The target is the VapC9 PIN-like domain-containing protein from a Thermoproteota archaeon.

Target sequence: MDELEMSRLLVLDSSVLFAIFEKDVPIDLSSIIDLVHPKRLVILSPCVEEIEGKMESGSLRERSIARSIIATIRKLGIDEEECELEVCDEAIISYCRGKRNVVVATLDNELKNRLLKEGIAVIYLRASKKPVLEEPQV

Starting nanobody, numbered sequentially along the chain: QVQLVESGGGLVQPGGRLRLSCAASGFTFSPLSMQWYRQSPGTERELVAAIYPDIDSTDYGDSVKGRFTISRDNAKTTVYLEMNSLKPEDTATYYCSALDESGEYWGRGTQVTVSS

Predicted structure:
């Protein structure tokens, strides 16, 4: 119960946060959290930079959503982890490689498949369905 | 139960002023943002202005920047939209909206008509 291996880190893809706030999926962040019961929520610095880029460009709606996402990251204590890689997807794969205690939330089927090949569990989100926790095969 | 109630709409001549109010209640937490949208018949809703809770920063649509001001009261339960230099193209139903991590909430709207 008290071992680190009893609970997982939830790594958030920036696209998931956009999808939730734009209502592109029928779920909220709490539903994802309830599925995994994570010890920590993590977002990687290139993914935060992607969100911050939207705050400076795009339509008023896009800027508003991005600002609300940043506020949520702060409000919920989502840890920003530094990564030297510049691309969010690549940073996620690099961060998760070799870790057995992580789950990645994503809507991206290609990223999901890459993560599963690396032995990383995924919460996969789709526009019309409940989130599904997909475990890598042994 | 979340509730948003707009008021302050009406008929005004071009160049006129109006102040819209949005009273918010029933939130478990303070919203992440409060917003004003508008919609004319046959169009999609357009985000007009937003205010964010942490630092009261604001953002505006290009068509209203410099003419409209969004603000909120000290208790953060009422949001205002000060509309100056009103034009016929500002005619629309104006909706208050609130966003938190659990959802997006809407008021019923208040009509603003700018006509000579």
């Amino acid at each position: 119960m008290d071992e680190l291996e009893m609970s997982r880190l939830l790594v958030l893809d920036s696209s998931v946060l956009f999808a939730i706030f734009e209502k592109d999926v029928p779920i909220d962040l709490s539903s994802i959290i309830d599925l995994v019961h994570p010890k920590r929520l993590v977002i990687l610095s290139p993914c935060v930079e992607e969100i911050e880029g939207k705050m400076e460009s795009g339509s008023l709606r896009e800027r508003s959503i991005a600002r609300s996402i940043i506020a949520t990251i702060r409000k919920l204590g989502i840890d920003e982890e530094e990564c030297e890689l510049e691309v969010c997807d690549e940073a996620i794969i690099s961060y998760c490689r070799g870790k057995r205690n992580v789950v990645v939330a994503t809507l991206d089927n290609e990223l999901k498949n890459r993560l599963l090949k690396e032995g990383i569990a995924v919460i996969y989100l789709r526009a019309s369905k409940k989130p599904v926790l997909e475990e890598p095969q042994v | 139960q979340v509730q948003l109630v707009e008021s302050g709409g009406g008929l005004v001549q071009p160049g006129g002023r109006l102040r819209l109010s949005c009273a918010a209640s029933g939130f478990t937490f303070s919203p992440l943002s409060m917003q004003w949208y508008r919609q004319s018949p046959g169009t999609e809703r357009e985000l007009v202005a937003a205010i964010y809770p942490d630092i009261d920063s604001t953002d505006y649509g290009d068509s209203v920047k410099g003419r409209f001001t969004i603000s909120r009261d000290n208790a953060k339960t009422t949001v205002y939209l000060e509309m100056n230099s009103l034009k016929p193209e500002d005619t629309a139903t104006y909706y208050c909206s609130a966003l938190d991590e659990s959802g997006e909430y809407w008021g019923r709207g208040t009509q603003v008509t700018v006509s000579s």

All structures and binding effects described here are computed predictions, not experimental measurements.

## Mutant 1: Y52W+D59W

Placing two tryptophans in CDR2 is predicted to diminish binding. In the starting nanobody, our first working design, Tyr52 hydrogen-bonds to target Ser64 and rests against Arg67. Asp59 lies against target Leu60 and forms salt bridges with Arg63 and Arg67. The mutant cannot be placed reliably on the target, so lost charge and added bulk are only plausible explanations.

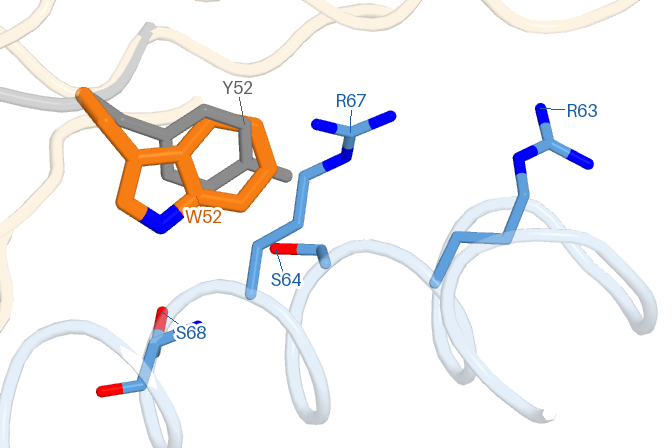
Y52W overlaid on the earlier pose near target Ser64 and Arg67, with the old side chain gray, the new one orange and target residues blue. Dashes in these pictures mark polar contacts in a single prediction; the description keeps to bonds found in a majority of the models.

## Mutant 2: G103D+E104F

With this CDR3 pair, computed binding goes down. Gly103 only grazes target Lys23, but Glu104 forms a salt bridge with target Arg61, which phenylalanine cannot do. Replacing glycine may also restrict the loop's shape. No dependable pose emerges to test either idea.

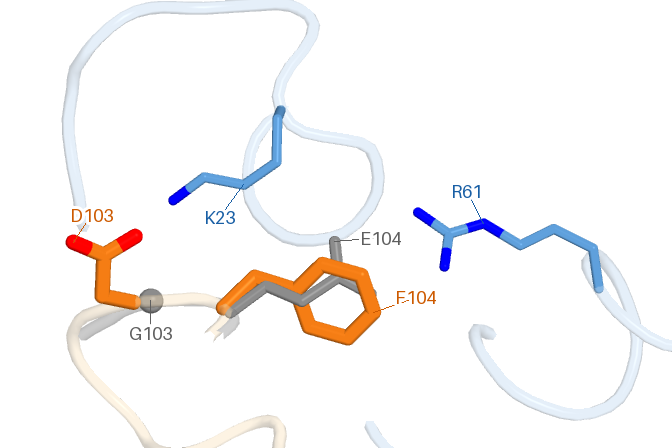
G103D+E104F overlaid on the earlier pose, with target Lys23 and Arg61.

## Mutant 3: D59W+E104D

This mutant ranks lower than the starting design. Tryptophan removes the CDR2 charge that pairs with target Arg63 and Arg67, while aspartate keeps the CDR3 charge facing Arg61 but shortens its reach. Both could weaken salt bridges, though the binding arrangement is too uncertain to say.

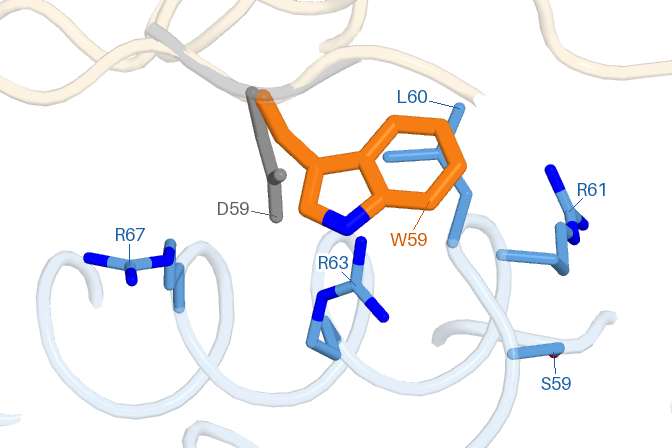
D59W overlaid on the earlier pose near target Leu60, Arg63 and Arg67.

## Mutant 4: L32P+D59S

Predicted affinity falls with these substitutions. Leu32 in CDR1 nestles against target Phe21, Ala71, Thr72 and Lys75, and proline offers less reach and a stiffer backbone. Serine at 59 adds no bulk, but it too gives up the negative charge. The new contacts are unknown, as the mutant has no reliable pose.

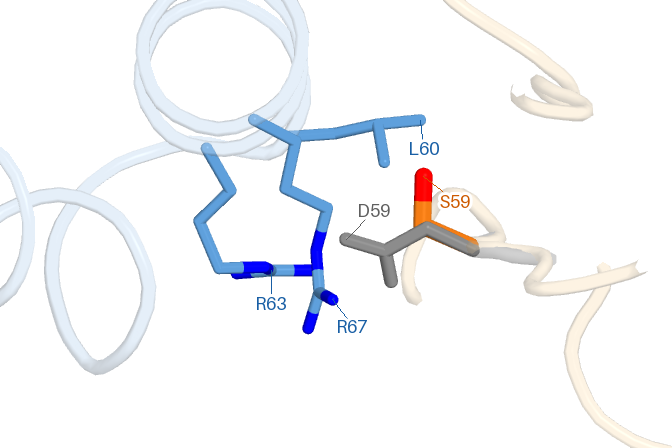
D59S overlaid on the earlier pose beside target Leu60, Arg63 and Arg67.

## Mutant 5: D59P+S102W

Together, these changes are predicted to be harmful. Proline removes both the charge and the backbone NH of Asp59. In CDR3, a large ring replaces Ser102, which only brushes target Asp28. The mutant's placement is unresolved, and the starting nanobody remains the working design.

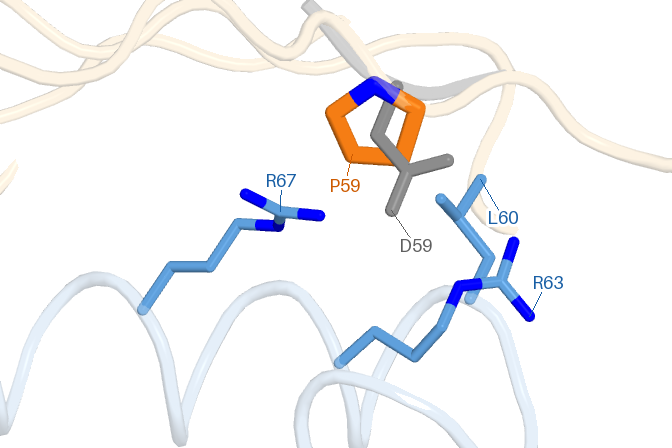
D59P overlaid on the earlier pose, with target Leu60, Arg63 and Arg67.

## Mutant 6: P31E+Y52F

This pair is predicted to boost binding greatly, and it becomes the working design. Pro31 in CDR1 has no stable target contact, whereas Glu31 lies against target Lys75, a chemically suitable neighbor. Phe52 loses tyrosine's hydrogen bond to Ser64 but keeps its ring against Ser64 and Arg67, suggesting that the hydroxyl is dispensable.

The surrounding interface shifts too. Binder Pro53 now meets target Ala71, Asp100 gains a backbone hydrogen bond to Lys23, and Glu101 reaches Phe21, while Leu32 leaves Ala71. The gain may come from this broader resettling and cannot be assigned to either substitution alone.

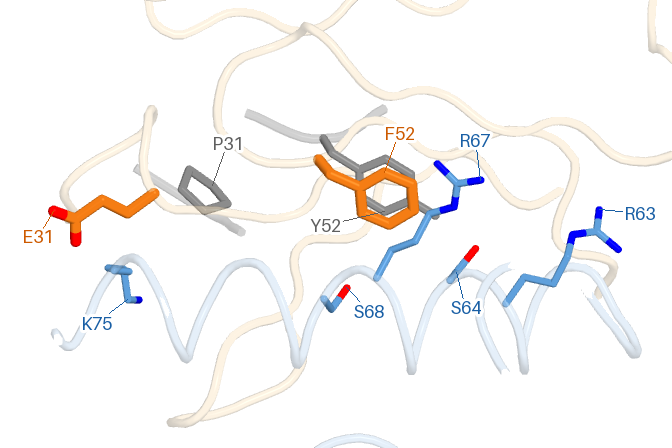
P31E+Y52F with target Ser64, Arg67 and Lys75.

## Mutant 7: E31L+D100H

Computed binding drops relative to the new working design. Leu31 still rests on target Lys75 but cannot complement its charge. In CDR3, His100 loses the backbone hydrogen bond to Lys23 and only skims Phe21, Lys23 and Lys75. The missing bond or the removal of two acids near these lysines could be responsible.

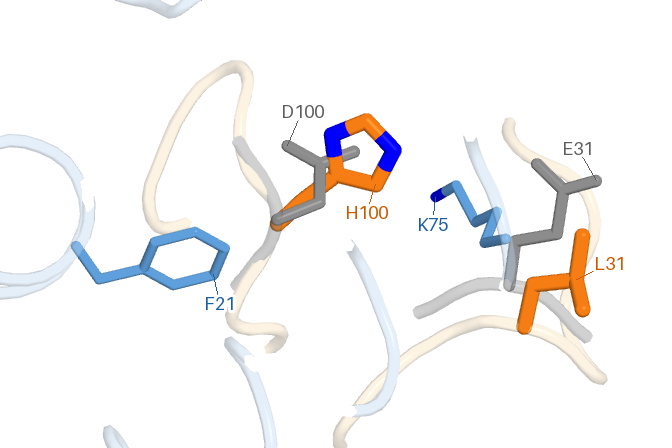
E31L+D100H with target Phe21 and Lys75.

## Mutant 8: S33L+E104D

Here predicted affinity falls sharply. Ser33 in CDR1 hydrogen-bonds to target Ser68, while leucine can only press against it. Glu104 lies along target Lys23 and pairs with Arg61, but the shorter Asp104 loses that salt bridge and hardly reaches Lys23. Each substitution gives up a polar interaction, so either may contribute.

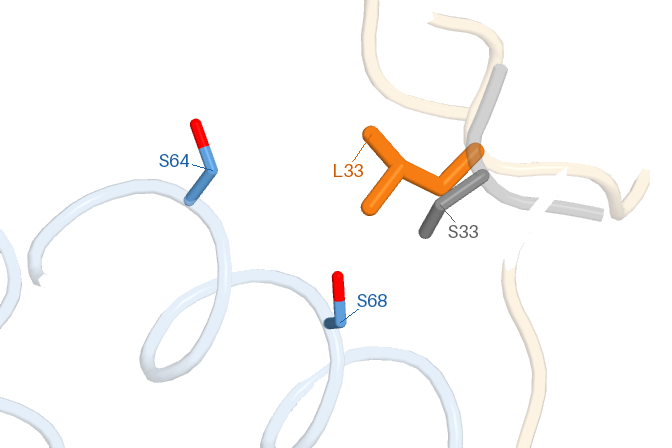
S33L beside target Ser64 and Ser68.

## Mutant 9: T58P+E101L

The mutant ranks lower than the working design. Position 58 in CDR2 has only a glancing contact with target Arg67 before and after, although neighboring Ser57 gains a backbone hydrogen bond to it. In CDR3, Leu101 keeps the contacts of Glu101 with target Phe21, Thr72 and Leu76 and adds Ile20 and Leu29, but loses the salt bridge to Lys75. Extra hydrophobic contact may not repay that loss, though the proline could carry its own cost.

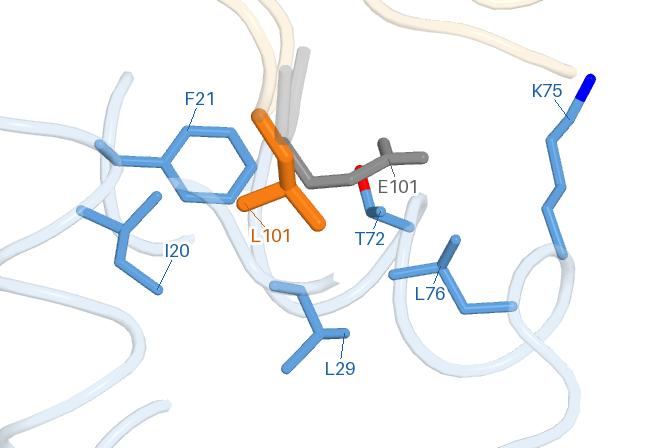
E101L among target Ile20, Phe21, Leu29, Thr72, Lys75 and Leu76.

## Mutant 10: L32Y+I55T

Predicted affinity rises, and both substitutions are carried forward. Neither position 32 in CDR1 nor position 55 in CDR2 holds a lasting target contact in the working design or the mutant, so direct contacts do not explain the result. Elsewhere, binder Asp100 gains a salt bridge to target Lys75 and Glu101 a hydrogen bond to Thr72, hinting at an indirect effect on how the loops sit.

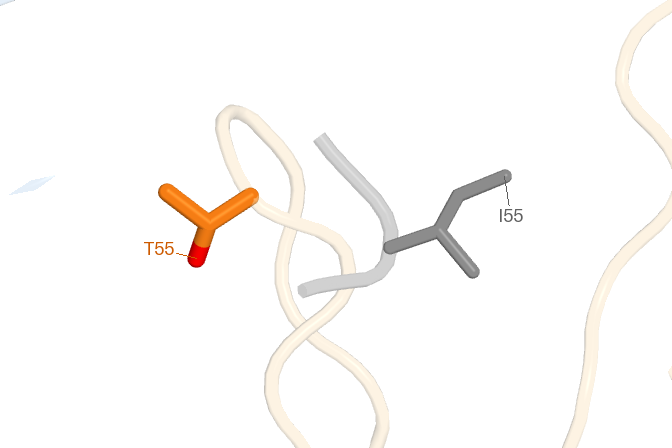
I55T with the old binder overlaid on the new pose and no target residue close enough to draw.

## Mutant 11: D54K+D59Y

These CDR2 changes are predicted to diminish binding severely. In the working design, Asp54 forms a salt bridge with target Arg74, and Asp59 pairs with Arg63 while touching Leu60. Lysine reverses one charge and tyrosine erases the other. That is probably a poor match for an arginine-rich helix, but there is no trustworthy pose to confirm it.

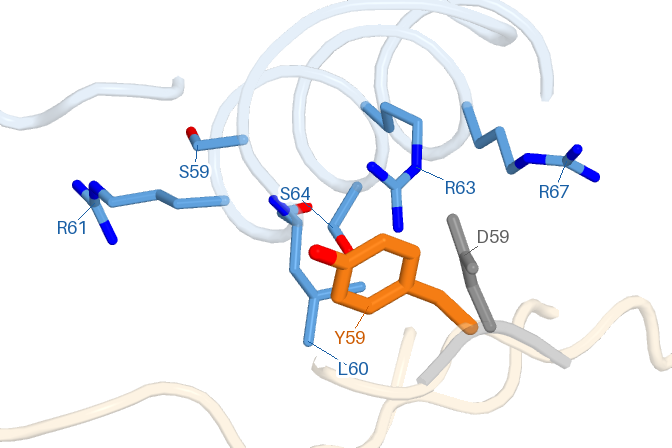
D59Y overlaid on the earlier pose near target Leu60, Arg63 and Arg67.

## Mutant 12: E31M+D59T

Computed binding goes down steeply. Met31 stays against target Lys75 and adds a backbone hydrogen bond to it. Thr59 keeps the Leu60 contact but loses the salt bridge to Arg63. Hydrogen bonds from binder Tyr60 to Arg63, Asp100 to Lys23 and Glu101 to Thr72 also disappear, although Glu104 regains a salt bridge with Arg61. Removing these two acids appears to unsettle the wider interface, even with local packing preserved.

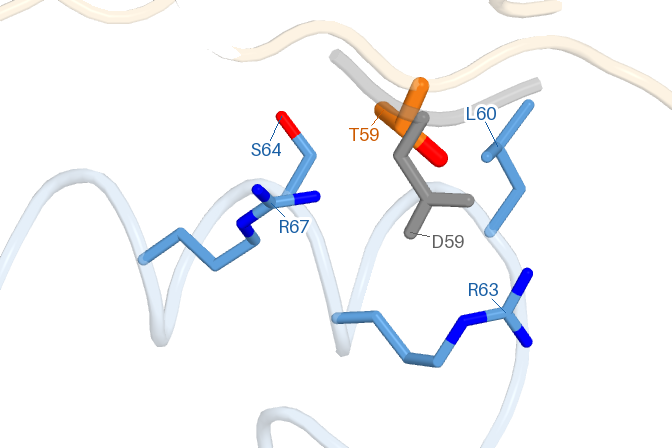
D59T with target Leu60, Arg63, Ser64 and Arg67.

## Mutant 13: S33P+S102D

This combination is predicted to be harmful. Pro33 touches target Ser68 without serine's hydrogen bond. Asp102 engages more closely than Ser102, hydrogen-bonding to target Ser30 and the backbone of Leu29 and Ser30, but it also sits against the like-charged Asp28.

Binder Gln35 gains a hydrogen bond to Ser64, and Glu101 a backbone bond to Leu29. Meanwhile, the salt bridges from Asp54 to Arg74 and Asp100 to Lys75 are lost, along with the bond from Glu101 to Thr72. Those losses and the charge repulsion may outweigh the new bonds.

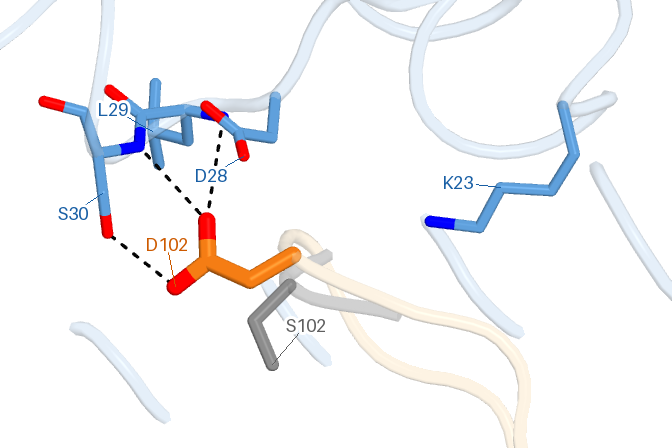
S102D with target Lys23, Asp28, Leu29 and Ser30.

## Mutant 14: S57E+D100N

Computed binding goes up, making this the working design. Ser57 in CDR2 hardly reaches target Arg67, while the longer, charged Glu57 forms a salt bridge with it. Asn100 keeps the backbone hydrogen bond to Lys23 and gives up the salt bridge to Lys75, which now pairs with binder Glu31. The likely advantage is that Arg67 gains a partner while the role of Asp100 is covered by another acid.

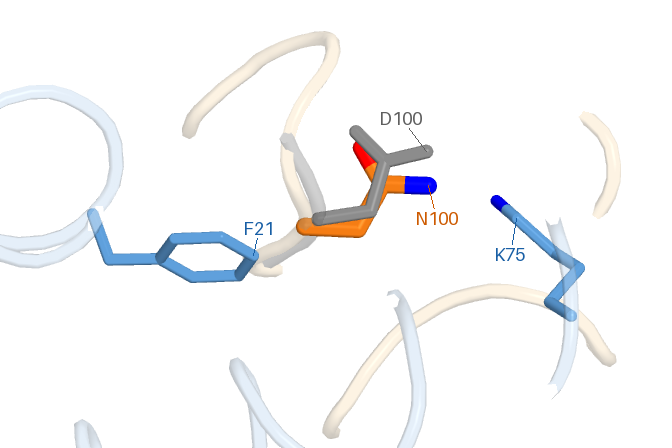
D100N with target Phe21 and Lys75.

## Mutant 15: F52R+D59E

This mutant ranks far lower. Arginine replaces the ring that lies on target Ser64 and Arg67, putting positive charge beside positive charge. Glu59 retains the charge that pairs with Arg63 but lengthens the side chain. Repulsion at 52 is a reasonable suspect, yet with no reliable pose and both changes made together, Glu59 cannot be cleared.

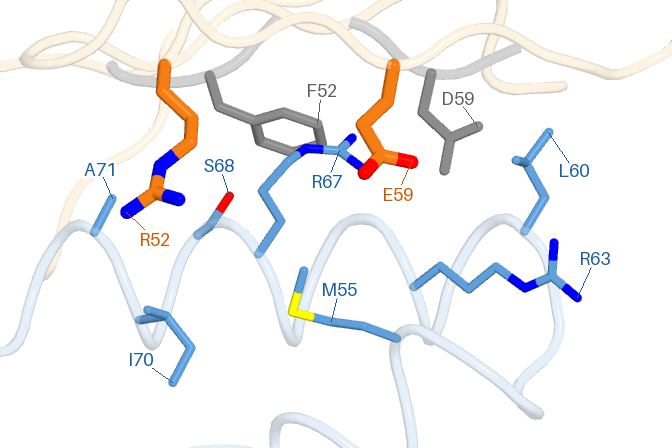
F52R+D59E overlaid on the earlier pose near target Leu60, Arg63, Arg67 and Ser68.

## Mutant 16: E31G+F52Y

With this pair, predicted affinity falls. Gly31 makes a backbone hydrogen bond to target Lys75 but loses glutamate's packing and salt bridge. Tyr52 rests on Ser64 and Arg67 as phenylalanine does, without recovering its original hydrogen bond. Binder Glu101 gains a backbone bond to Leu29. The contacts point toward the loss of Glu31 as the cost, though the hydroxyl may also matter.

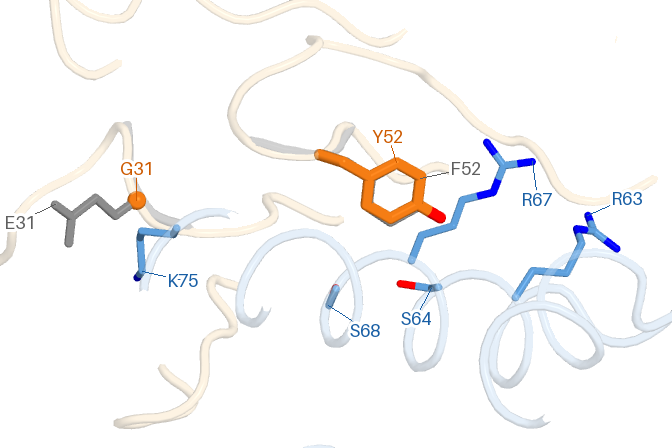
E31G+F52Y with target Ser64, Arg67 and Lys75.

## What the target wants

The best design is mutant 14, which carries P31E+L32Y+Y52F+I55T+S57E+D100N. It ranks far higher than the start and has a confidently modelled interface.

Final sequence: QVQLVESGGGLVQPGGRLRLSCAASGFTFSEYSMQWYRQSPGTERELVAAIFPDTDETDYGDSVKGRFTISRDNAKTTVYLEMNSLKPEDTATYYCSALNESGEYWGRGTQVTVSS

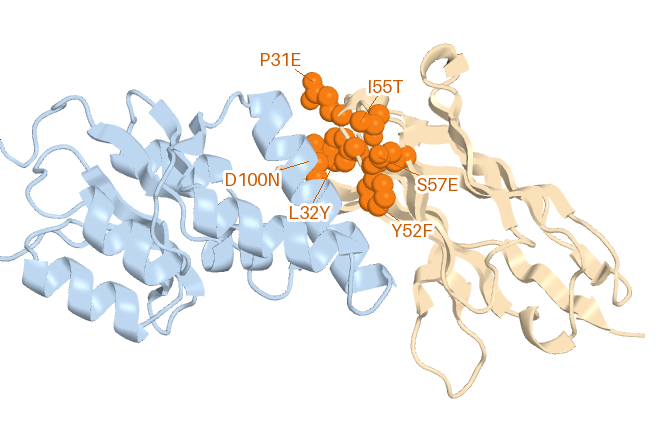
The final complex, with the target pale blue, the binder pale orange and side chains that differ from the start as orange spheres.

The predictions favor acids placed against the target's basic helical surface: binder Glu31 and Glu101 at Lys75, Glu57 at Arg67, and Asp59 at Arg63. Every mutant that replaces Asp59 ranks lower, although each also carries another substitution.

Around these charges, the predictions favor a phenylalanine at 52 against target Ser64 and Arg67, and a small hydrogen-bonding serine at 33 facing Ser68. Binder Leu47 packs against Leu60 and Arg61, Pro53 against Ala71, and Leu99 against Phe21 and Lys23. Position 100 can be neutral, with asparagine preserving the backbone bond to Lys23, and a full-length glutamate at 104 lies along that same lysine.

The changes to avoid, by these predictions, are positive charge near the target's arginines, an acid beside its Asp28, and trading salt bridges or the Ser33 hydrogen bond for hydrophobic contact. Because all substitutions come in pairs, these preferences remain inferences about individual positions.